Q: The target is a DUF1652 domain-containing protein from an unclassified Pseudomonas.

Target sequence: MFLSALELRNIVESSFLPKRCQCTLSPDLSMTVKVYSDRETDHLDLMVTGINAKHLNGCREINDLIAGLRSEMQHREANRPLHPDRKAL

Starting antibody Fv, with heavy (H:) and light (L:) chains each numbered sequentially: VH: EVQLVESGGGLVQPGGSLRLSCAASGFTFSDYATHWVRQAPGKGLEWVASIYTEDGDTYYADSVKGRFTISADTSKNTAYLQMNSLRAEDTAVYYCARDLGIGPYALAYWGQGTLVTVSS VL: DIQMTQSPSSLSASVGDRVTITCRASQSIRGALAWYQQKPGKAPKLLIYSTSIYRSGVPSRFSGSRSGTDFTLTISSLQPEDFATYYCQQYESDPYTFGQGTKVEIK

Modelled complex:
């Protein structure tokens, strides 16, 4: 593994500041990322499970992961089909 | 272990109805959306409907809107697809699937599917 | 609606070959693109989402990339267990459309 589990978690969690982020890593290197709303206590803006941490073998792979997670969080906010007002816009 | 088990498929005549069930286990049902995807014999995949158990919002493909209704019973960890006014082109294997979590709509877990055949 | 055009429709390759499958979106989907593998008689299996985020258990020979609205799945060294049909899916906007599939056959 390119980084220790603690180092990887710290990089991922700090990448979402000022939002609170919890990154957990299972023994089989499956990663879960939770990003909490800074506007609503205990509300999640992002939760993704089953991320393959074995592929995170360099800075490029870690940067691609972080960029993808940010994109998914933005998609939920802008493109999630659950909100009627967004469909009208 | 995450599991999704579909049931309720079968043979039905055009204009008929069927209700499919998707029994879920191994995860907190209300944390994830449930989706139905179908595959006609020898054809590709088609998204059909989604329900977000957090707020109960539902979404449908245009091809099924007004005829199909997706619902969920969180006390039974089960999602349903009520299919009315069935047509021959609705013939397919119907999969239920769960997404990755809050945010990504990518379909991480799939059931084994249930066959619906609409034929006179 | 966003159309996903997948190419080729089928291909034959030998064990060890590099295989490339392309999926083109009819309009911008940013990075909201997933790849699935489906073996006969089985449900699809998610390999990659958000263009290049890999699911747990996906072998390192699978990679995803993007150039504009063109998305690529690459298998760097084809293995016998990779015989399957591969689908892309966009989830940028409803309806979440799939490509028509690429069948990979081993010579």
């Amino acid at each position: 593994m390119f980084l220790s589990a603690l180092e990887l978690r710290n990089i991922v969690e700090s990448s979402f500041l000022p939002k609170r982020c919890q990154c957990t890593l299972s023994p089989d290197l499956s990663m879960t990322v939770k990003v909490y709303s800074d506007r609503e206590t205990d509300h999640l803006d992002l939760m993704v499970t089953g991320i393959n941490a074995k592929h995170l073998n360099g800075c490029r792979e870690i940067n691609d992961l972080i960029a993808g997670l940010r994109s998914e969080m933005q998609h939920r906010e802008a493109n999630r089909p659950l909100h009627p007002d967004r469909k009208a816009l | 272990e995450v599991q999704l088990v579909e049931s309720g498929g079968g043979l039905v005549q055009p204009g008929g109805s069927l209700r499919l069930s998707c029994a879920a286990s191994g995860f907190t049902f209300s944390d994830y959306a449930t989706h139905w995807v179908r595959q006609a014999p020898g054809k590709g995949l088609e998204w059909v409907a989604s329900i977000y158990t957090e707020d109960g919002d539902t979404y449908y493909a245009d091809s099924v809107k007004g005829r199909f209704t997706i619902s969920a019973d969180t006390s039974k960890n089960t999602a349903y697809l009520q299919m009315n006014s069935l047509r021959a082109e609705d013939t397919a294997v119907y999969y239920c699937a769960r997404d990755l979590g809050i945010g990504p709509y990518a379909l991480a877990y799939w059931g084994q599917g249930t066959l619906v055949t609409v034929s006179s | 609606d966003i159309q996903m055009t997948q190419s080729p429709s089928s291909l034959s390759a030998s064990v060890g070959d590099r295989v490339t499958i392309t999926c083109r979106a009819s309009q911008s989907i940013r990075g909201a693109l997933a790849w699935y593998q489906q073996k006969p008689g089985k449900a699809p299996k998610l390999l990659i989402y958000s263009t290049s985020i890999y699911r747990s258990g996906v072998p390192s020979r699978f990679s995803g990339s993007r150039s504009g609205t063109d998305f690529t799945l690459t298998i760097s060294s084809l293995q016998p267990e990779d015989f399957a049909t591969y689908y892309c899916q966009q989830y940028e906007s409803d309806p979440y459309t799939f490509g028509q599939g690429t069948k990979v056959e081993i010579k």

A: All structures and effects on binding described here are computed predictions, not laboratory measurements.

Q: What happens with H:tyrosine 52 to phenylalanine and L:serine 56 to leucine? H:Tyr52, in CDR-H2, rests on target Arg80 and Leu82. L:Ser56, in CDR-L2, hydrogen-bonds to target Ser30 and the backbone of Gly50 and Ile51.

A: Predicted affinity is about level, so the starting design remains the running best. H:Phe52 keeps Arg80 but loses Leu82. L:Leu56 lies against Ser30 and retains only the backbone-to-backbone bond with Gly50. Neither hydroxyl seems essential.

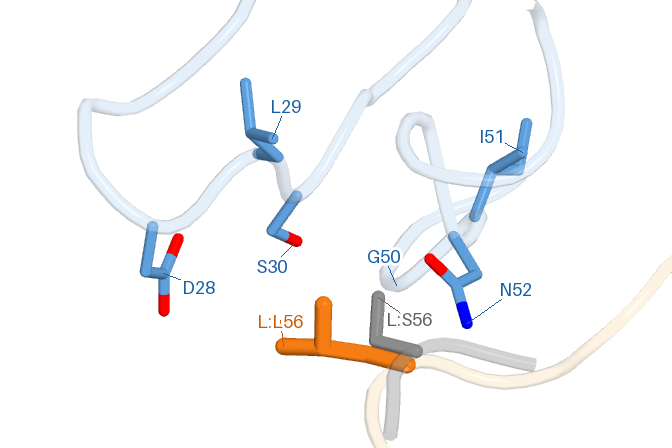
L:serine 56 to leucine near target Ser30 and Gly50, with the old side chain gray, the new one orange and target residues blue. These views use one predicted model apiece and draw its polar contacts as dashes; the text follows the consensus of the predictions, so the two can differ.

Q: And H:aspartate 57 to serine? This CDR-H2 residue only grazes target His83.

A: The modelled interface is about as good as before, and the substitution is not kept. H:Ser57 has no lasting target contact, so the charge probably contributed little.

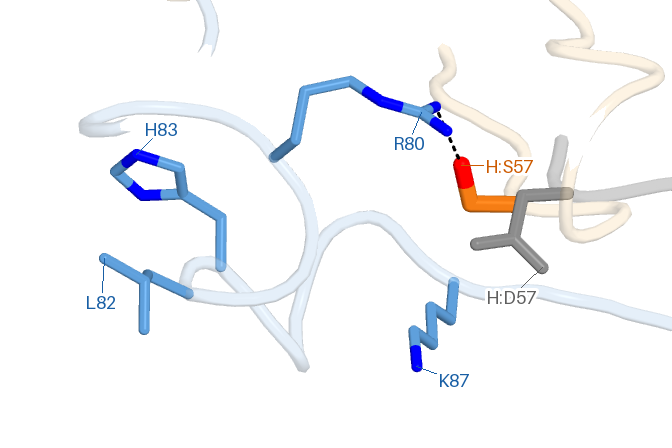
H:aspartate 57 to serine, with target Arg80, Leu82 and His83.

Q: Next is H:glycine 103 to arginine with L:serine 56 to alanine. H:Gly103, in CDR-H3, sits at the edge of contact with target Leu46, Glu72 and Arg76, while L:Ser56 bonds to the strands at Ser30 and Gly50.

A: This variant is predicted to bind worse. H:Arg103 brings positive charge close to target Arg76 and Arg86, and neighbouring H:Ile102 loses its packing on Leu46 and Arg76. L:Ala56 still touches Ser30 and Gly50 and keeps the backbone bond. Repulsion is a plausible cause, though the substitutions are not separated.

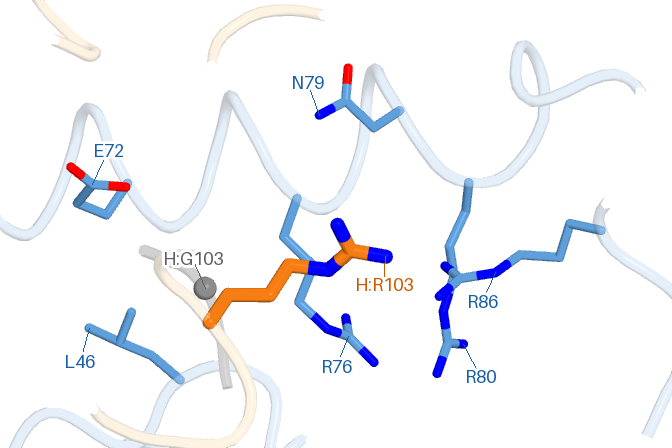
H:glycine 103 to arginine, with target Leu46, Arg76 and Arg86.

Q: What about H:glycine 103 to aspartate, at that same glancing contact, with H:tyrosine 105 to isoleucine? H:Tyr105, also in CDR-H3, lies against target Pro81.

A: The modelled interface deteriorates sharply, and no reliable binding arrangement emerges. The loop may need glycine's small size or flexibility, but losing the tyrosine could also contribute.

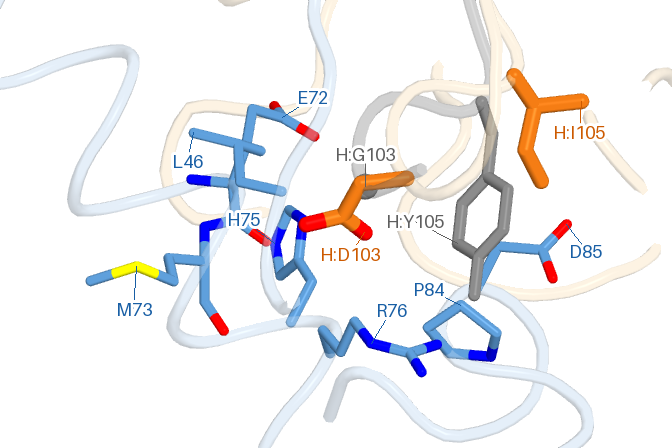
H:glycine 103 to aspartate and H:tyrosine 105 to isoleucine, with target Glu72, His75 and Arg76.

Q: How does H:glutamate 54 to threonine fare alongside H:proline 104 to valine? H:Glu54, in CDR-H2, forms a salt bridge with target Arg80. H:Pro104, in CDR-H3, nestles against Val48 and Glu72.

A: Predicted affinity falls steeply, and the antibody's placement becomes uncertain. The pair removes both a complementary charge and a ring that restrains the loop, and either loss could be responsible.

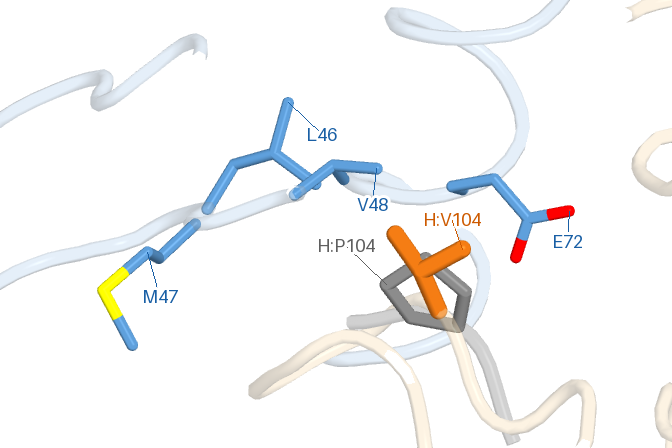
H:proline 104 to valine, laid onto the earlier design's pose, with target Val48 and Glu72.

Q: What does H:aspartate 57 to glycine do to that faint contact with target His83?

A: Predicted binding hardly moves, and the running best stands. Like serine, glycine makes no persistent contact here, which suggests the side chain is dispensable.

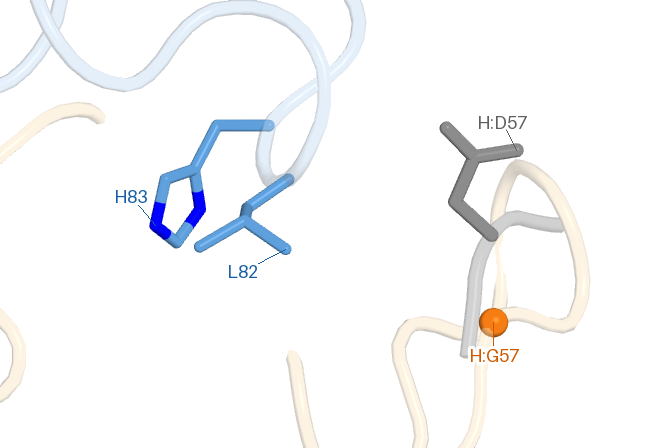
H:aspartate 57 to glycine, with target Leu82 and His83.

Q: And L:tyrosine 96 to tryptophan? This CDR-L3 residue touches target Pro81.

A: The modelled interaction is about equally strong, so the tyrosine stays. L:Trp96 finds no stable contact, but the antibody shifts and H:Tyr52 picks up target His83. The Pro81 contact may be minor, or the new one may offset its loss.

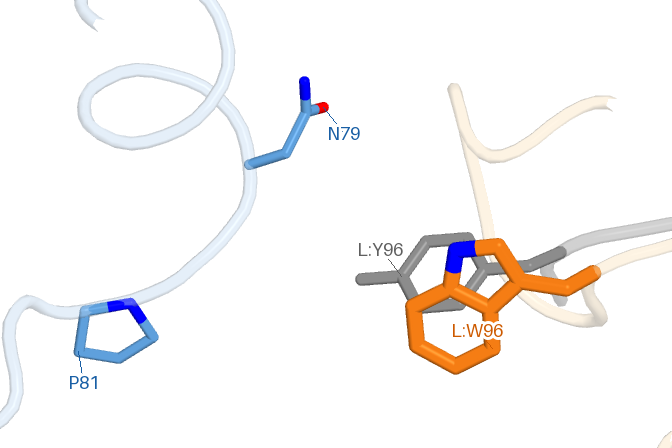
L:tyrosine 96 to tryptophan, with target Asn79 and Pro81.

Q: What about L:isoleucine 53 to alanine? L:Ile53, in CDR-L2, sits among target Ile51 on a strand and Leu65, Gly68 and Leu69 on a helix.

A: The substitution is predicted to destabilize the complex, and the pose can no longer be trusted. Alanine is probably too short to cover this hydrophobic patch. As the only substitution, it points directly to the value of the isoleucine.

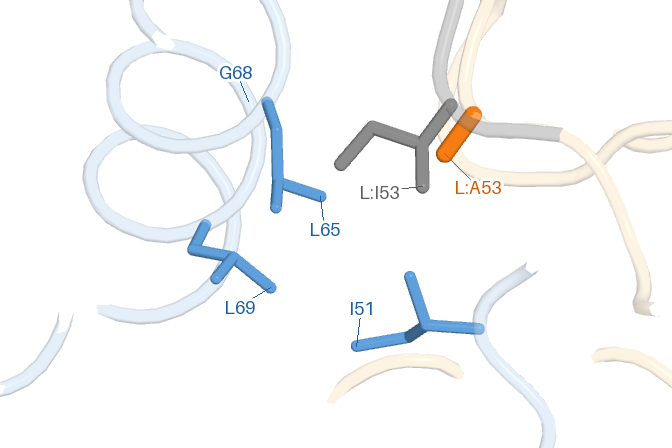
L:isoleucine 53 to alanine, with target Ile51, Leu65, Gly68 and Leu69.

Q: Now take H:proline 104 to arginine with L:arginine 30 to glutamine. The proline contacts target Val48 and Glu72, and L:Arg30, in CDR-L1, hydrogen-bonds to His75.

A: The variant is predicted to bind far worse, with no dependable pose. A long, charged side chain may fit poorly in the proline's place, although the change at L:30 could share the blame.

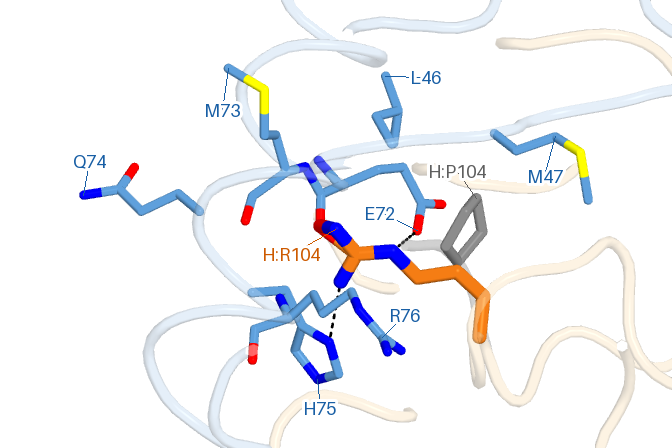
H:proline 104 to arginine, with target Leu46, Glu72 and Arg76.

Q: What comes of H:tyrosine 105 to lysine, replacing the ring that meets target Pro81?

A: Predicted affinity is essentially unchanged, and the starting design is still the running best. H:Lys105 has no regular target contact, and H:Leu100 loses a backbone hydrogen bond to Thr49. The ring appears optional, which casts more suspicion on H:Asp103 in the earlier pair.

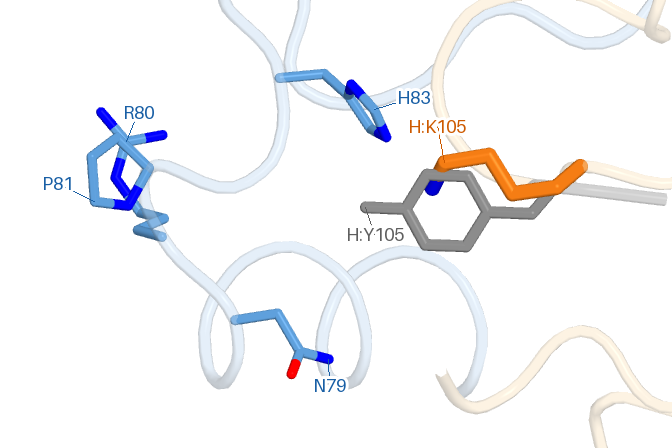
H:tyrosine 105 to lysine, with target Arg80 and Pro81.

Q: How about L:alanine 32 to threonine with L:serine 56 to phenylalanine? L:Ala32, in CDR-L1, scarcely reaches target His75. L:Ser56 has its hydrogen bonds to Ser30, Gly50 and Ile51.

A: The modelled interface improves, making this the running best. The pose shifts, and L:Thr32 now presses against His75. L:Phe56 spreads over Asp28, Leu29, Ser30 and Gly50 while keeping the backbone bond to Gly50. Both add packing, so this variant alone cannot assign the credit.

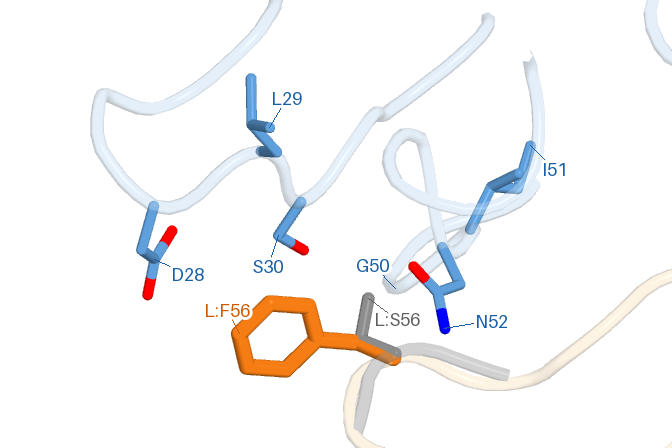
L:serine 56 to phenylalanine, with target Asp28, Leu29, Ser30 and Gly50.

Q: From there, what does L:threonine 32 to phenylalanine do? The threonine contacts target His75.

A: Predicted affinity rises, and the substitution is carried forward. L:Phe32 covers Ser71, Glu72 and His75, probably because a broad ring spans a turn of helix that threonine cannot. The antibody shifts again, with H:Tyr52 and H:Tyr59 gaining packing on target Arg80 and H:Leu100 losing a backbone bond to Thr49.

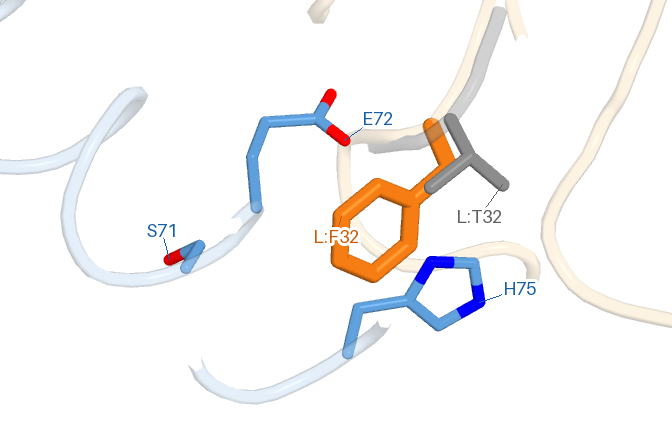
L:threonine 32 to phenylalanine, with target Ser71, Glu72 and His75.

Q: What about H:glycine 103 to asparagine with L:serine 50 to lysine? The glycine still just brushes target Leu46, Glu72 and Arg76. L:Ser50, in CDR-L2, touches Glu72 and hydrogen-bonds to it.

A: The modelled interaction gets much weaker. H:Asn103 bonds to the backbone of target Asp45 and meets Glu72, Met73 and Arg76. L:Lys50 lies along Gly68 and Glu72 but hydrogen-bonds to Ser71 instead. Meanwhile H:Tyr59 lets go of Arg80, and H:Leu100 of Val48. Larger residues at these two small positions may disturb the fit despite their new contacts.

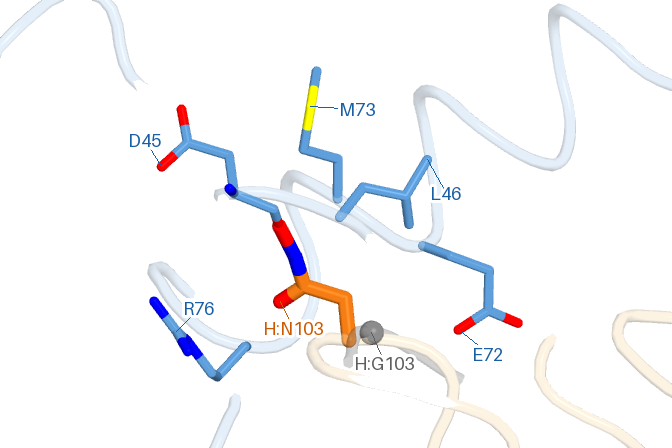
H:glycine 103 to asparagine, with target Asp45, Glu72, Met73 and Arg76.

Q: And L:arginine 55 to glutamate with L:tyrosine 91 to tryptophan? L:Arg55, in CDR-L2, bonds to the backbone of target Thr49 and, through its own backbone, to Asn52. L:Tyr91, in CDR-L3, rests on Glu72, hydrogen-bonds to it and makes a backbone bond to His75.

A: The pair is predicted to destabilize the complex greatly, leaving no convincing pose. Glutamate cannot donate arginine's side-chain hydrogen bond, and tryptophan is bulkier than tyrosine and lacks its hydroxyl. Either could account for the result.

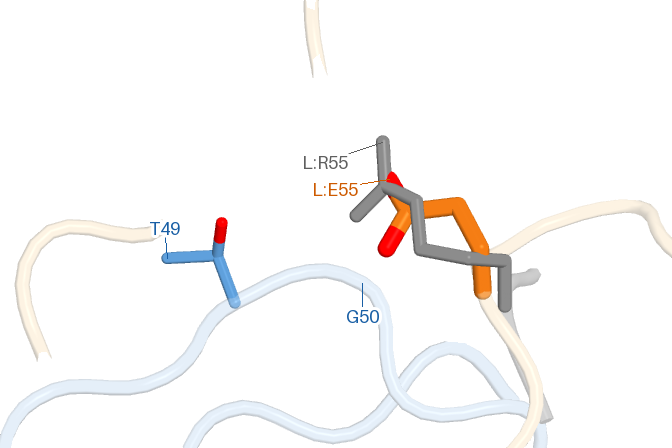
L:arginine 55 to glutamate, laid onto the earlier design's pose, with target Thr49 and Gly50.

Q: What happens with H:aspartate 57 to serine plus H:leucine 100 to phenylalanine? H:Asp57 now has no consistent target contact, and H:Leu100, in CDR-H3, leans on target Val48.

A: This variant is predicted to bind better and becomes the running best. H:Phe100 stays on Val48, and the backbones of H:Gly101 and H:Gly103 gain hydrogen bonds to Arg76. H:Tyr59 loses Arg80, and H:Ile102 loses its packing on Met47. H:Ser57 makes no lasting contact and was neutral alone earlier, so the phenylalanine is the likelier contributor, perhaps by reseating the loop.

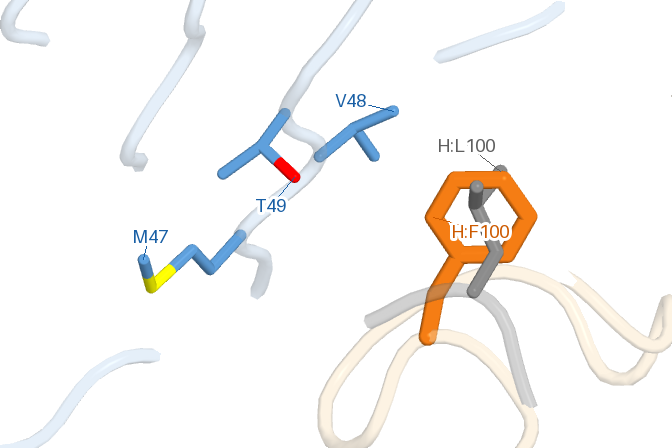
H:leucine 100 to phenylalanine, with target Met47, Val48 and Thr49.

Q: What if two positions revert, H:serine 57 to aspartate and L:phenylalanine 56 to serine? H:Ser57 is clear of the target, while L:Phe56 covers target Asp28, Leu29, Ser30 and Gly50.

A: Predicted affinity holds roughly steady, and the running best is retained. H:Asp57 stays out of contact, L:Ser56 recovers its hydrogen bonds, and H:Gly103 loses its bond to Arg76. Polar bonding and ring packing seem interchangeable at L:56, suggesting that the earlier gains owe more to L:32 and H:100.

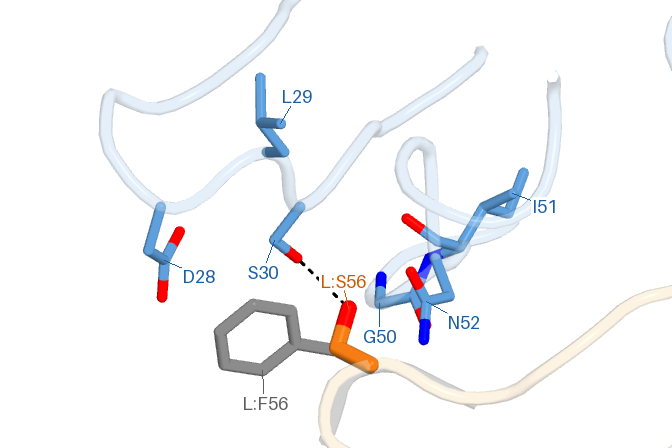
L:phenylalanine 56 to serine, with target Ser30, Gly50 and Ile51.

Q: How does H:aspartate 55 to alanine with L:tyrosine 54 to tryptophan fare? H:Asp55, in CDR-H2, skims target Pro81 and Leu82. L:Tyr54, in CDR-L2, lies against His55 and pairs its backbone with that of Asn52.

A: Predicted affinity falls a long way, and no pose is well supported. The larger ring might disrupt the backbone pairing, or the aspartate might help shape its own loop. The contacts do not settle which.

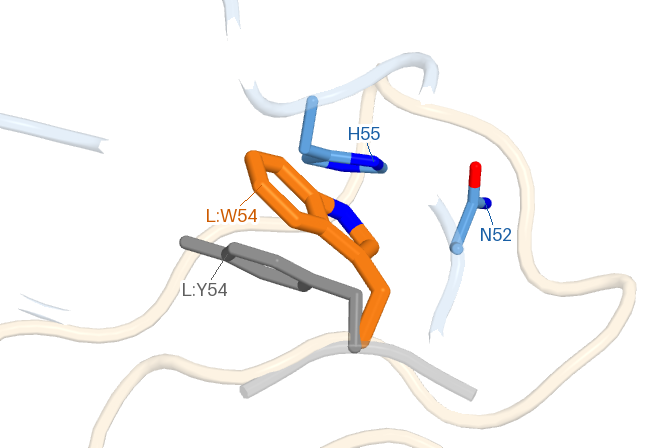
L:tyrosine 54 to tryptophan, laid onto the earlier design's pose, with target Asn52 and His55.

Q: Which design is best overall?

A: The one carrying L:Phe32, L:Phe56, H:Ser57 and H:Phe100. It is predicted to bind far better than the start, and its interface is modelled with confidence.

Its sequence is: VH: EVQLVESGGGLVQPGGSLRLSCAASGFTFSDYATHWVRQAPGKGLEWVASIYTEDGSTYYADSVKGRFTISADTSKNTAYLQMNSLRAEDTAVYYCARDFGIGPYALAYWGQGTLVTVSS VL: DIQMTQSPSSLSASVGDRVTITCRASQSIRGFLAWYQQKPGKAPKLLIYSTSIYRFGVPSRFSGSRSGTDFTLTISSLQPEDFATYYCQQYESDPYTFGQGTKVEIK

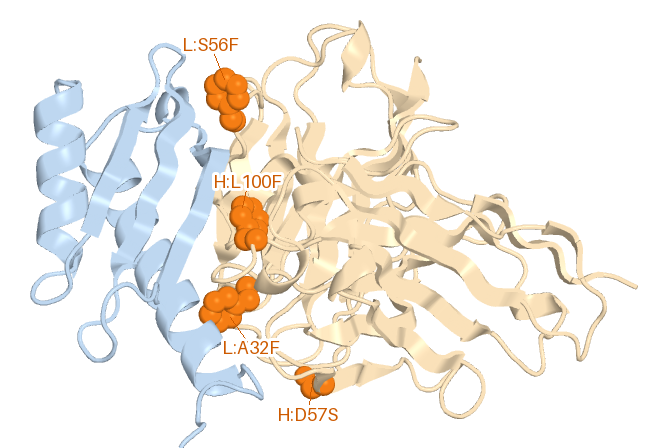
The final complex, with the target pale blue, the binder pale orange and side chains that differ from the start as orange spheres.

Q: What does this target want from a binder?

A: The predictions favor nonpolar coverage of its helix and the adjacent strand. The clearest cases, each supported by a single substitution, are a large hydrophobic residue at L:53 against target Ile51, Leu65 and Leu69, and an aromatic ring at L:32 across Ser71, Glu72 and His75. Phenylalanine at H:100, on Val48, probably helps too.

They also favor keeping the polar framework around that packing. L:Ser50 and L:Tyr91 hydrogen-bond to target Glu72, H:Glu54 pairs with Arg80, and the backbones of H:Ile102 and L:Tyr54 meet Met47 and Asn52. Positions H:57, H:105, L:56 and L:96 tolerate some change.

Avoid shrinking L:Ile53, and be wary of replacing H:Gly103 or H:Pro104, of placing positive charge beside target Arg76, and of altering L:Ser50, L:Tyr54, L:Arg55, L:Tyr91 or H:Glu54. Apart from L:Ile53, these cautions rest on paired substitutions, so the blame for any one position is uncertain.